# Reshaping a nanobody against a Salmonella lipoprotein

Target lipoprotein, possibly one domain of it: MKLRYAITLLLCLFLSACTLPDRFSDVAFQQLTLLQARSTRFLQDAARIPWQKETLLKDDRDIRQIFFQAERVARQRGDKHRLDNLALLKDHYLRLYARVMQHKQPLTYIQAERYQQQNNQVWKLAMQGECLRWGARCAQRDQNGVY

Starting nanobody, numbered sequentially along the chain: QVQLVESGGGLVQPGGSLRLSCAASGFTFDSDNVAAMGWFRQAPGQGLEAVAAIYFIIGKTYYADSVKGRFTISRDNSKNTLYLQMNSLRAEDTAVYYCAASRGLTIQRPSSVHYWGQGTLVTVSS

The predicted pose of the binder on its target:
């Protein structure tokens, strides 16, 4: 093997976290998991009696900051698939936020269930898409989820 | 098995209209096995371009800038069929059009596509 190929191969091995094959990252996946948990909490807080305006505003600030960090990480890694997912997830969250805050009173039990069900479906699809990209890094799925 | 079968391509004059159909089998549109579908096209000598997409759960549509206002994506759940209505067709719209489906949230890149149709040719010329 020519010396330049050996040096290139060695550098790729030492810097493998910086190359295209290193698209799946525990940190980036943890950011999605955190966003899912925080959006679930936002909807739980939206259903609390009495109206939890200041708590909801704090939840929103936290969620937006996590989106910002996740987008920054995805841009730094050149992860266009992750950016596509984050854009759709952020749009979904902002629509939920707008509906909750425009109403200015607690979600009813039925509204909270409906919003949580839709939110869970959206996050399930986002996570499924990421797991299918990297397979071996995801928890096992039911028989419809592959693995 | 998931199958996607396109139809409705053909020859049309500039300014004309066509409606493409994509008959889907092996899943239903409200199944969580497929949550996004769309249309890609490939002109001669070019790469694949995303044309339009529909995201079933979030109820959002996407259109490429080159087709906004002229093309409309829609679905018929009872027929398990995706449509692309193409109006005001131009020579630049000449391409093989592919129906596509994704098992993830997004479908805007070819690498996000899990199922492809065989393609249907659309030719726009005098």
């Amino acid at each position: 093997m020519k010396l330049r190929y050996a040096i290139t191969l060695l550098l790729c091995l030492f810097l493998s976290a910086c190359t295209l094959p290193d698209r799946f990252s525990d940190v980036a996946f943890q950011q999605l998991t955190l966003l899912q948990a925080r959006s679930t909490r936002f909807l739980q807080d939206a259903a609390r009696i009495p109206w939890q305006k200041e708590t909801l505003l704090k939840d929103d600030r936290d969620i937006r900051q996590i989106f910002f960090q996740a987008e920054r990480v995805a841009r730094q890694r050149g992860d266009k698939h992750r950016l596509d997912n984050l854009a759709l997830l952020k749009d979904h969250y902002l629509r939920l936020y707008a509906r909750v805050m425009q109403h200015k009173q607690p979600l009813t039990y039925i509204q909270a269930e409906r919003y949580q069900q839709q939110n869970n479906q959206v996050w399930k699809l986002a996570m499924q898409g990421e797991c299918l990209r990297w397979g071996a890094r995801c928890a096992q799925r039911d028989q419809n989820g592959v693995y | 098995q998931v199958q996607l079968v396109e139809s409705g391509g053909g020859l049309v004059q500039p300014g004309g209209s066509l409606r493409l159909s994509c008959a889907a089998s092996g899943f239903t549109f409200d199944s969580d096995n497929v949550a996004a579908m769309g249309w890609f096209r490939q002109a001669p000598g070019q790469g694949l371009e995303a044309v339009a997409a529909i995201y079933f759960i979030i109820g959002k549509t996407y259109y490429a800038d080159s087709v906004k206002g002229r093309f409309t994506i829609s679905r018929d759940n009872s027929k398990n069929t995706l449509y692309l209505q193409m109006n005001s067709l131009r020579a630049e719209d000449t391409a093989v059009y592919y129906c596509a489906a994704s098992r993830g949230l997004t479908i805007q890149r070819p690498s996000s596509v899990h199922y492809w149709g065989q393609g249907t040719l659309v030719t726009v010329s005098s």

Nothing here is measured: all structures and outcomes are computed predictions.

## CDR3 and its neighbors

Q: The starting nanobody is the first baseline. What happens on mutating its Arg103 to Ala, Leu105 to Val and Gln108 to Lys? Arg103 contacts target Gln128 and Leu132, Leu105 nestles among target Leu88, Leu89, Val122, Leu125 and Ala126, and Gln108 grazes target Asp84.

A: The variant is predicted to impair binding severely. It cannot be placed reliably on the target. Shortening two side chains that cover hydrophobic surface may be responsible.

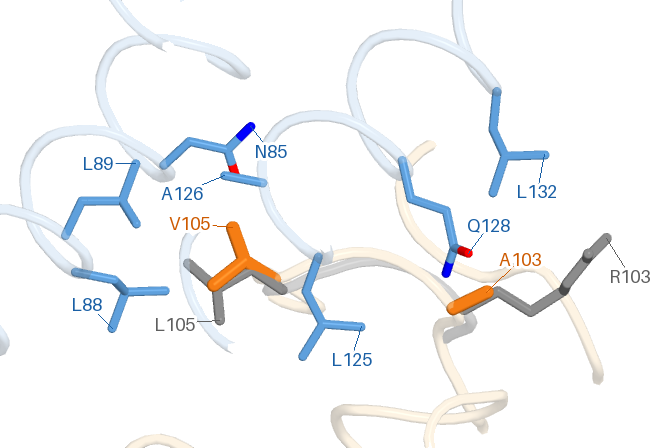
Leu105 to Val and Arg103 to Ala near target Leu88, Leu125 and Leu132, with old side chains gray, new ones orange and target residues blue. Here and below, any dashes link polar atoms that lie close in one sampled model; the description keeps to bonds found in a majority of the models.

Q: Ala35 rests on target Leu125 and Thr106 on target Asp84. Arg109 forms a salt bridge with that aspartate, close to the like charge of target Lys80. How do Ala35 to Ile, Thr106 to His and Arg109 to Gln fare?

A: They are strongly disfavored by the calculation. No dependable binding geometry emerges. Glutamine cannot keep the salt bridge, and the two larger residues may crowd the interface.

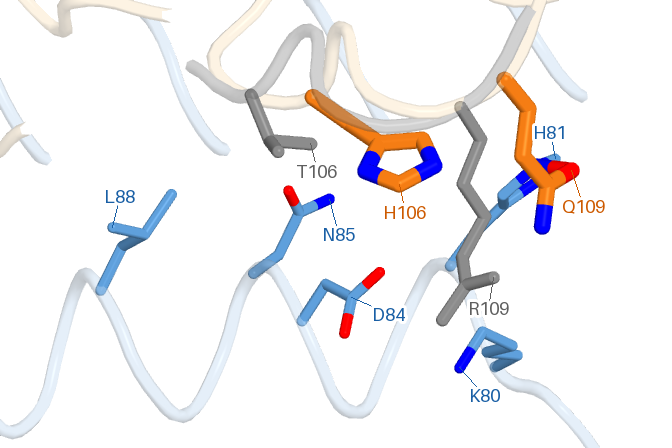
Thr106 to His and Arg109 to Gln beside target Lys80, His81 and Asp84.

Q: What about Leu105 to Asp, Arg109 to Leu and Ser111 to Gly? Leu105 sits in the hydrophobic patch, Arg109 pairs with target Asp84, and Ser111 brushes target His81.

A: This combination is expected to hurt badly. Its placement is uncertain, but putting a carboxylate among leucines while removing a salt bridge is probably costly.

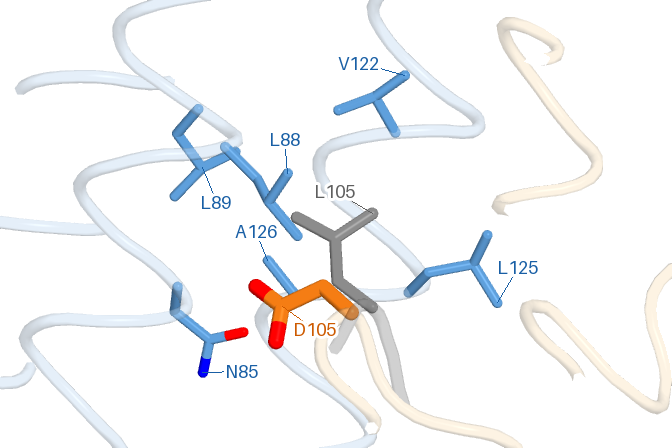
Leu105 to Asp, overlaid on the baseline's pose, among target Leu88, Leu89 and Leu125.

## CDR2 and CDR3 along the helices

Q: Ile57 lies against target Gln121 and Leu125, Thr106 meets target Asp84, and Ile107 has no stable partner. What follows from Ile57 to Val, Thr106 to Gln and Ile107 to Lys?

A: The variant is predicted to improve binding and becomes the baseline. Val57 keeps both contacts, adding target Val122 and a backbone hydrogen bond to target Gln118. Gln106 reaches target Asn85 and Gly129, while Lys107 lies against target Asp84 and makes a backbone hydrogen bond to Asn85. Leu105 gives up target Leu89 and Ala126, but Ile58 gains target His92, and Arg109 is no longer close to target Lys80. Longer polar side chains plausibly suit this polar edge of the site, though no single mutation can be credited.

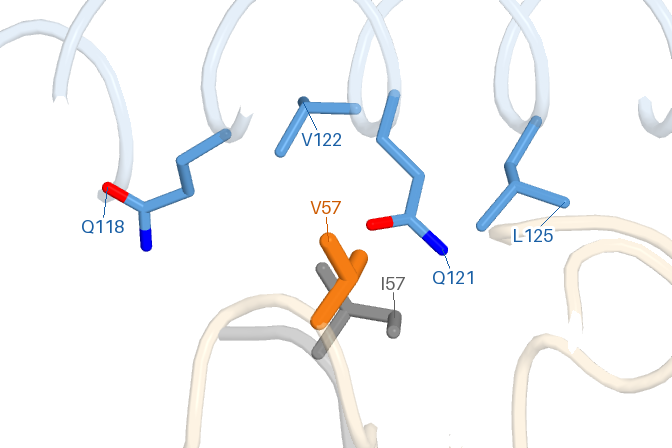
Ile57 to Val with target Gln118, Gln121, Val122 and Leu125.

Q: Ala35 and Leu105 both touch target Leu125, and Leu105 also meets target Val122. What is the effect of Ala35 to Tyr with Leu105 to Val?

A: The pair is far inferior by the score. Tyr35 reaches target Leu88, and Val105 touches target Leu88, Leu89, Leu125 and Ala126. However, Arg103 loses its hydrogen bond to target Gln128, and His114 leaves target Leu132. The bulky tyrosine may shift how the loops sit, so extra hydrophobic contacts need not mean a better fit.

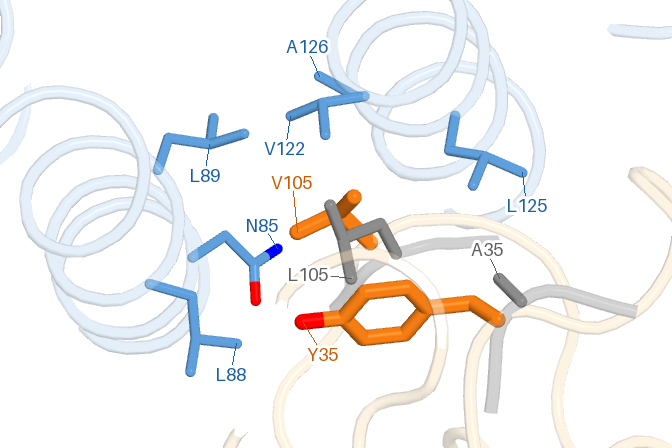
Leu105 to Val and Ala35 to Tyr near target Leu88, Leu89 and Leu125.

Q: Arg109 now hydrogen-bonds to target His81 as well as pairing with target Asp84, and His114 leans on target Leu132. What do Arg109 to Asn and His114 to Leu do?

A: They are predicted to weaken binding greatly. Neither new residue holds a contact, and the salt bridge from Asp32 to target Lys124 is among the losses elsewhere. Asparagine, short and neutral, probably cannot replace arginine's reach and charge.

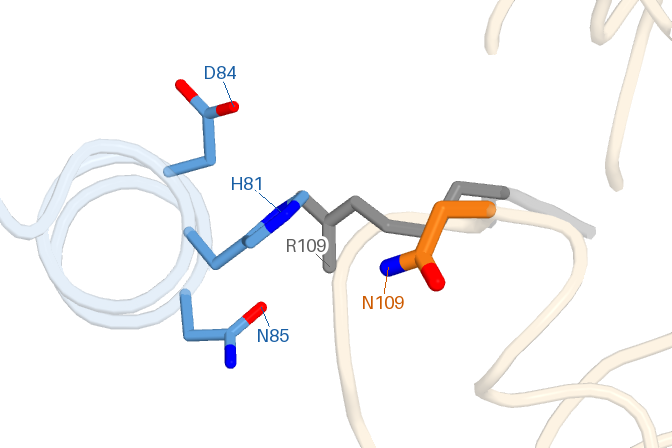
Arg109 to Asn beside target His81, Asp84 and Asn85.

## CDR1, CDR2 and the surface around target Leu88

Q: How does a variant with Asp32 to His, Ile58 to Tyr and Arg103 to Gln compare? Asp32 bonds to target Gln121 and Lys124, Ile58 contacts target His92, Arg95 and Val122, and Arg103 meets target Gln128 and Leu132.

A: The calculation disfavors it heavily. His32 keeps target Gln121 but forfeits the salt bridge. Tyr58 hydrogen-bonds to the backbone of target Leu88 but leaves target Val122, and Gln103 leaves target Leu132. Val57 and Leu105 also lose packing, suggesting that the new hydrogen bond does not repay the lost hydrophobic fit.

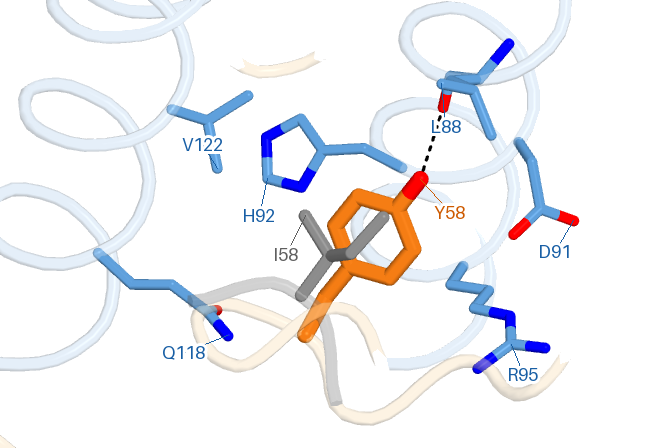
Ile58 to Tyr among target Leu88, His92, Arg95 and Val122.

Q: Ser31 grazes target Gln121, Tyr55 covers target Leu88, and Gly104 skims target Leu125, Gly129 and Leu132. What comes of Ser31 to Phe, Tyr55 to Phe and Gly104 to Ser?

A: Together they are expected to hurt considerably. Phe31 finds no partner, Phe55 still covers the leucine, and Ser104 makes only glancing contact. Asp32 loses its salt bridge and Leu105 leaves target Val122. The local contacts explain little, although the loop may need glycine's flexibility.

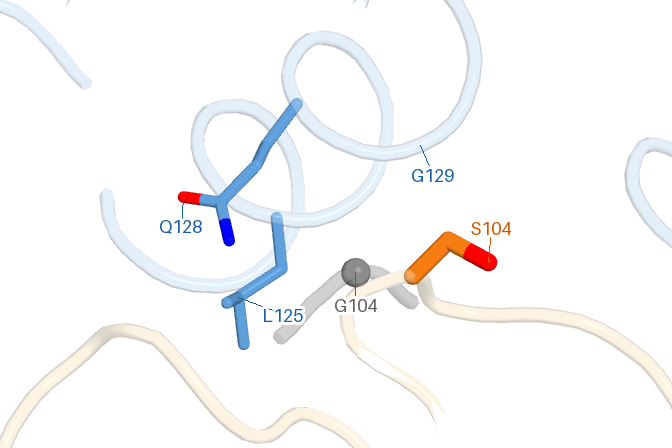
Gly104 to Ser next to target Leu125, Gln128 and Gly129.

Q: Ile58 fits against target His92 and Val122, with a backbone hydrogen bond to target Arg95, while His114 touches target Leu132. How do Ile58 to Leu and His114 to Thr perform?

A: The variant is superior by the score, and both mutations join the baseline. Leu58 keeps the packing without the hydrogen bond, and Thr114 makes no lasting contact. These contacts do not account for the gain; leucine's different branching may simply fit more comfortably.

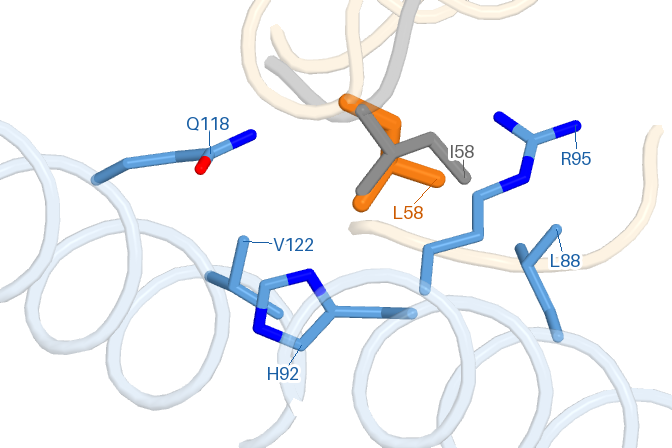
Ile58 to Leu with target Leu88, His92 and Val122.

## The center and margins of the interface

Q: Arg103 has a backbone hydrogen bond to target Gln128. Leu105 presses on target Leu125, their backbones hydrogen-bonded, and Arg109 engages target His81 and Asp84. What results from Arg103 to Phe, Leu105 to Thr and Arg109 to Lys?

A: Binding is predicted to weaken sharply, and no trustworthy arrangement is found. Lysine preserves the charge but not arginine's hydrogen-bonding geometry, and threonine is smaller and more polar than leucine. Any of the three mutations could contribute.

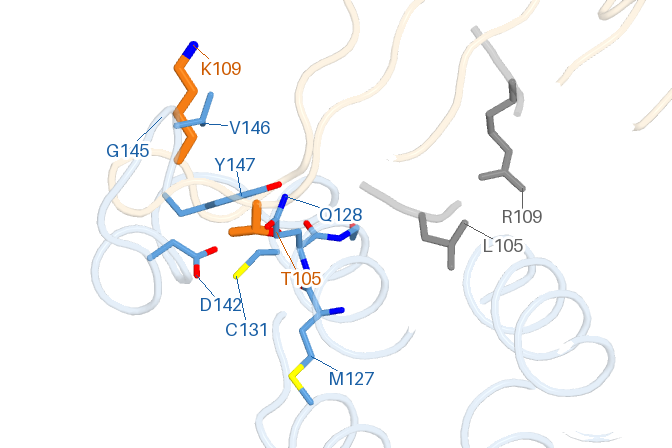
Leu105 to Thr and Arg109 to Lys, overlaid on the baseline's pose, with target Met127, Gln128, Gly129 and Tyr147.

Q: Phe29, Gly59 and Gln108 have no persistent contact with the target. What happens with Phe29 to Ser, Gly59 to Asp and Gln108 to Phe?

A: The set is expected to help and is carried into the baseline. Ser29 and Phe108 remain without partners, Asp59 only brushes target Arg95, and Arg103 loses its hydrogen bond to target Gln128. Weak charge attraction from Asp59 or altered loop shapes might contribute, but the contacts leave the cause open.

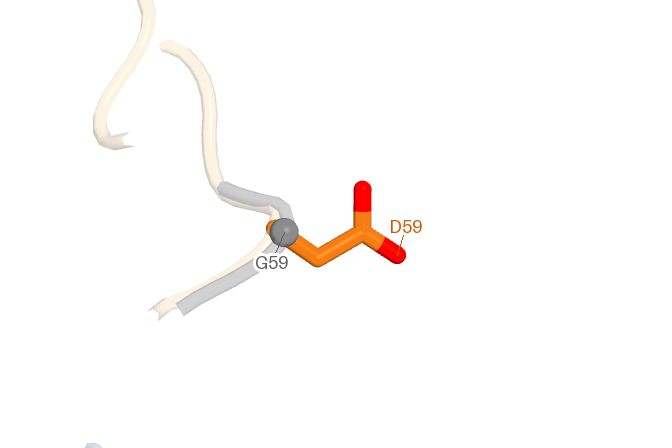
Gly59 to Asp, with no target residue near enough to draw.

## The loops facing target Asn85 and His92

Q: Asn33 skims target Leu125 and Gln128, Leu58 now contacts target Leu88, His92, Arg95 and Val122, and Lys107 holds target Asp84 and Asn85. What do Asn33 to Ile, Leu58 to Ile and Lys107 to Ile bring?

A: They are predicted to impair binding markedly. Ile33 and Ile107 make no stable contact, Ile58 loses target His92 and Arg95, and Arg109 loses its hydrogen bond to target His81. Isoleucine at 107 probably offers little to an acidic, polar surface.

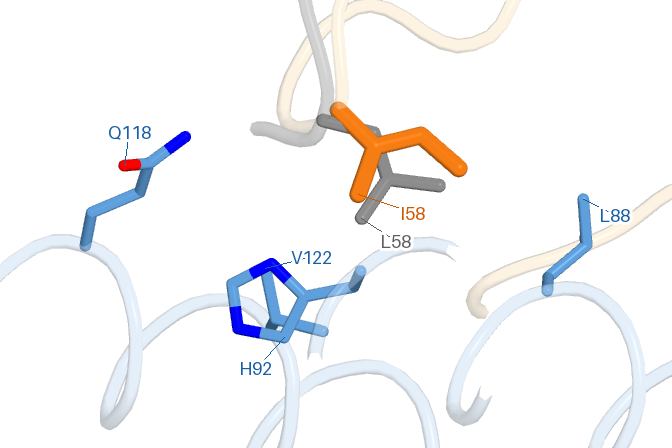
Leu58 to Ile near target Leu88, His92, Gln118 and Val122.

Q: Suppose Leu58 to Ile and Lys107 to Ile, starting from those same contacts, come with Gln106 to Thr instead. Gln106 spans target Asn85 and Gly129. What then?

A: This variant is inferior by the score, by a wide margin. Ile58 and Ile107 shed the same contacts, and Thr106 returns to target Asp84. Leu105 regains target Leu89 and Ala126, but Val57 loses its bond to target Gln118 and Arg109 leaves target His81. The repeated pattern points toward the two shared mutations without separating them.

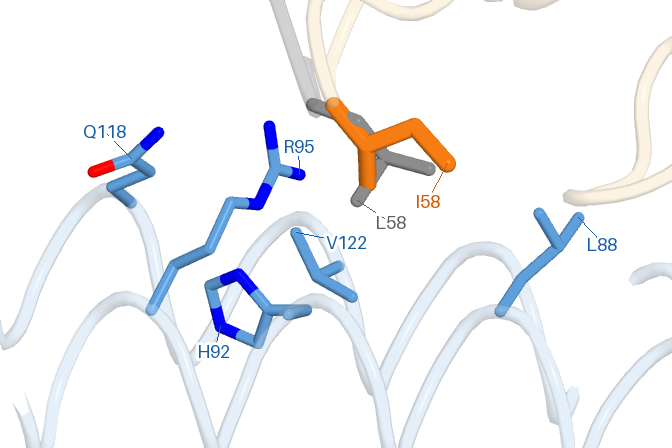
Leu58 to Ile with target Leu88, His92, Arg95 and Val122.

Q: Gly104 lightly touches the target helix from Leu125 to Leu132, while Gln106 and Lys107 both meet target Asn85. How do Gly104 to Ser, Gln106 to Asp and Lys107 to Val fare?

A: They are strongly disfavored by the calculation. Yet Ser104 and Val107 keep their predecessors' contacts, Asp106 hydrogen-bonds to target Asn85 while leaving Gly129, and Arg109 gains a salt bridge to target Asp22. Contacts alone are a poor guide here. A more negative loop may be repelled by target Asp84, or losing glycine may strain it.

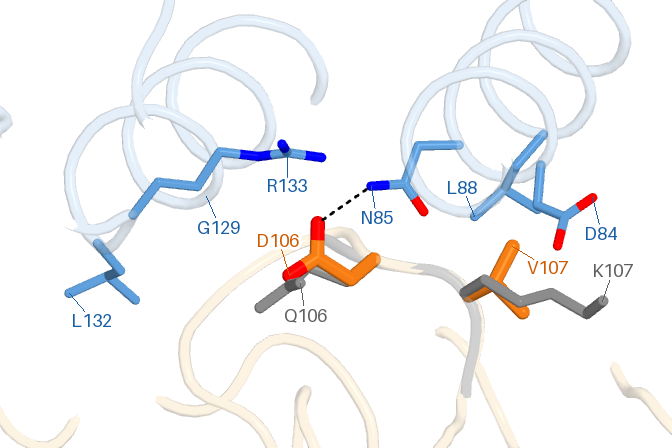
Gln106 to Asp and Lys107 to Val near target Asp84, Asn85 and Gly129.

Q: Val57 and Leu58 share target Val122 within the hydrophobic patch, and Ser111 grazes target His81. What follows from Val57 to Tyr, Leu58 to Lys and Ser111 to Gly?

A: These mutations are expected to hurt greatly. The nanobody has no reliable placement, perhaps because a large ring and a charge suit this patch less than compact aliphatic side chains do.

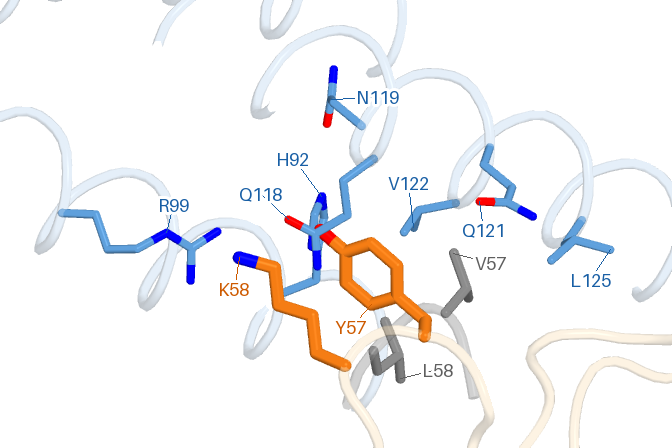
Leu58 to Lys and Val57 to Tyr, overlaid on the baseline's pose, near target His92, Gln121 and Val122.

Q: Gly104 skims the helix around target Gly129, Gln106 touches that glycine and target Asn85, and Ser111 brushes target His81. What about Gly104 to Arg, Gln106 to His and Ser111 to Leu?

A: The variant is predicted to weaken binding substantially. Arg104 reaches target Gly129 and Arg133, His106 hydrogen-bonds to target His81, and Leu111 stays marginal. Meanwhile, the backbone hydrogen bonds from Leu105 to target Leu125 and from Lys107 to target Asn85 disappear. The added bulk probably displaces CDR3.

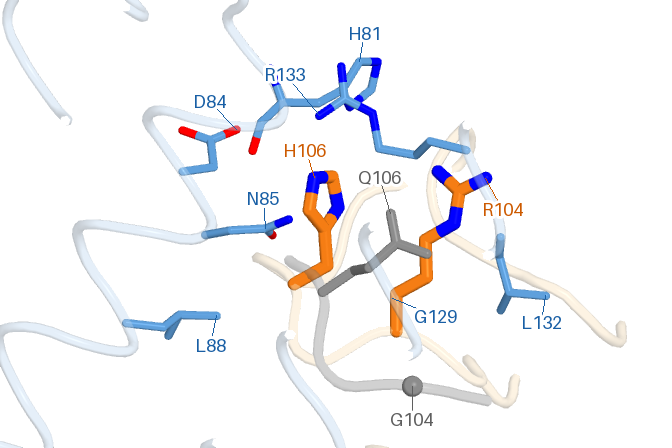
Gln106 to His and Gly104 to Arg among target His81, Asn85, Gly129 and Arg133.

## The whole interface

The best design is far superior to the start by the score, and its interface is predicted with confidence. It carries Phe29 to Ser, Ile57 to Val, Ile58 to Leu, Gly59 to Asp, Thr106 to Gln, Ile107 to Lys, Gln108 to Phe and His114 to Thr.

Final nanobody: QVQLVESGGGLVQPGGSLRLSCAASGFTSDSDNVAAMGWFRQAPGQGLEAVAAIYFVLDKTYYADSVKGRFTISRDNSKNTLYLQMNSLRAEDTAVYYCAASRGLQKFRPSSVTYWGQGTLVTVSS

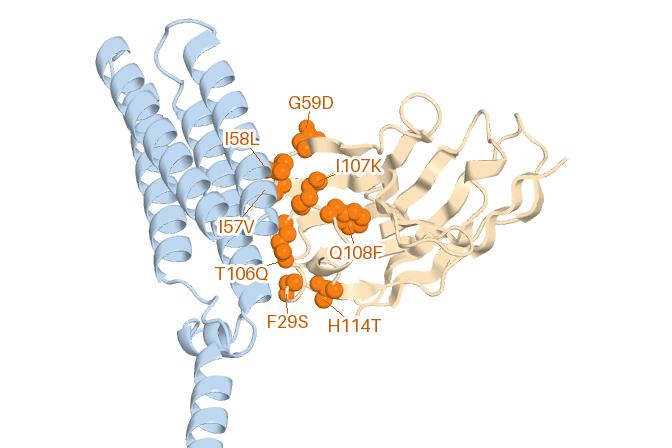
The final complex, with the target pale blue, the nanobody pale orange and side chains that differ from the start as orange spheres.

The predictions favor covering target Leu88, Val122 and Leu125 with aliphatic side chains of modest size (Ala35, Val57, Leu58 and Leu105), alongside the ring of Tyr55. Around that patch they favor long polar or positive residues: Gln106, Lys107 and Arg109 facing target His81, Asp84 and Asn85, with the unchanged Lys60 paired to target Asp91. Glycine at 104 may let CDR3 lie close enough for its backbone hydrogen bonds.

The predictions disfavor variants that add bulk at binder positions 35, 57 or 104, put a ring or charge at 58, replace Leu105 or Arg109, or make 107 hydrophobic. Because every variant combines mutations, these preferences for individual positions remain inferences.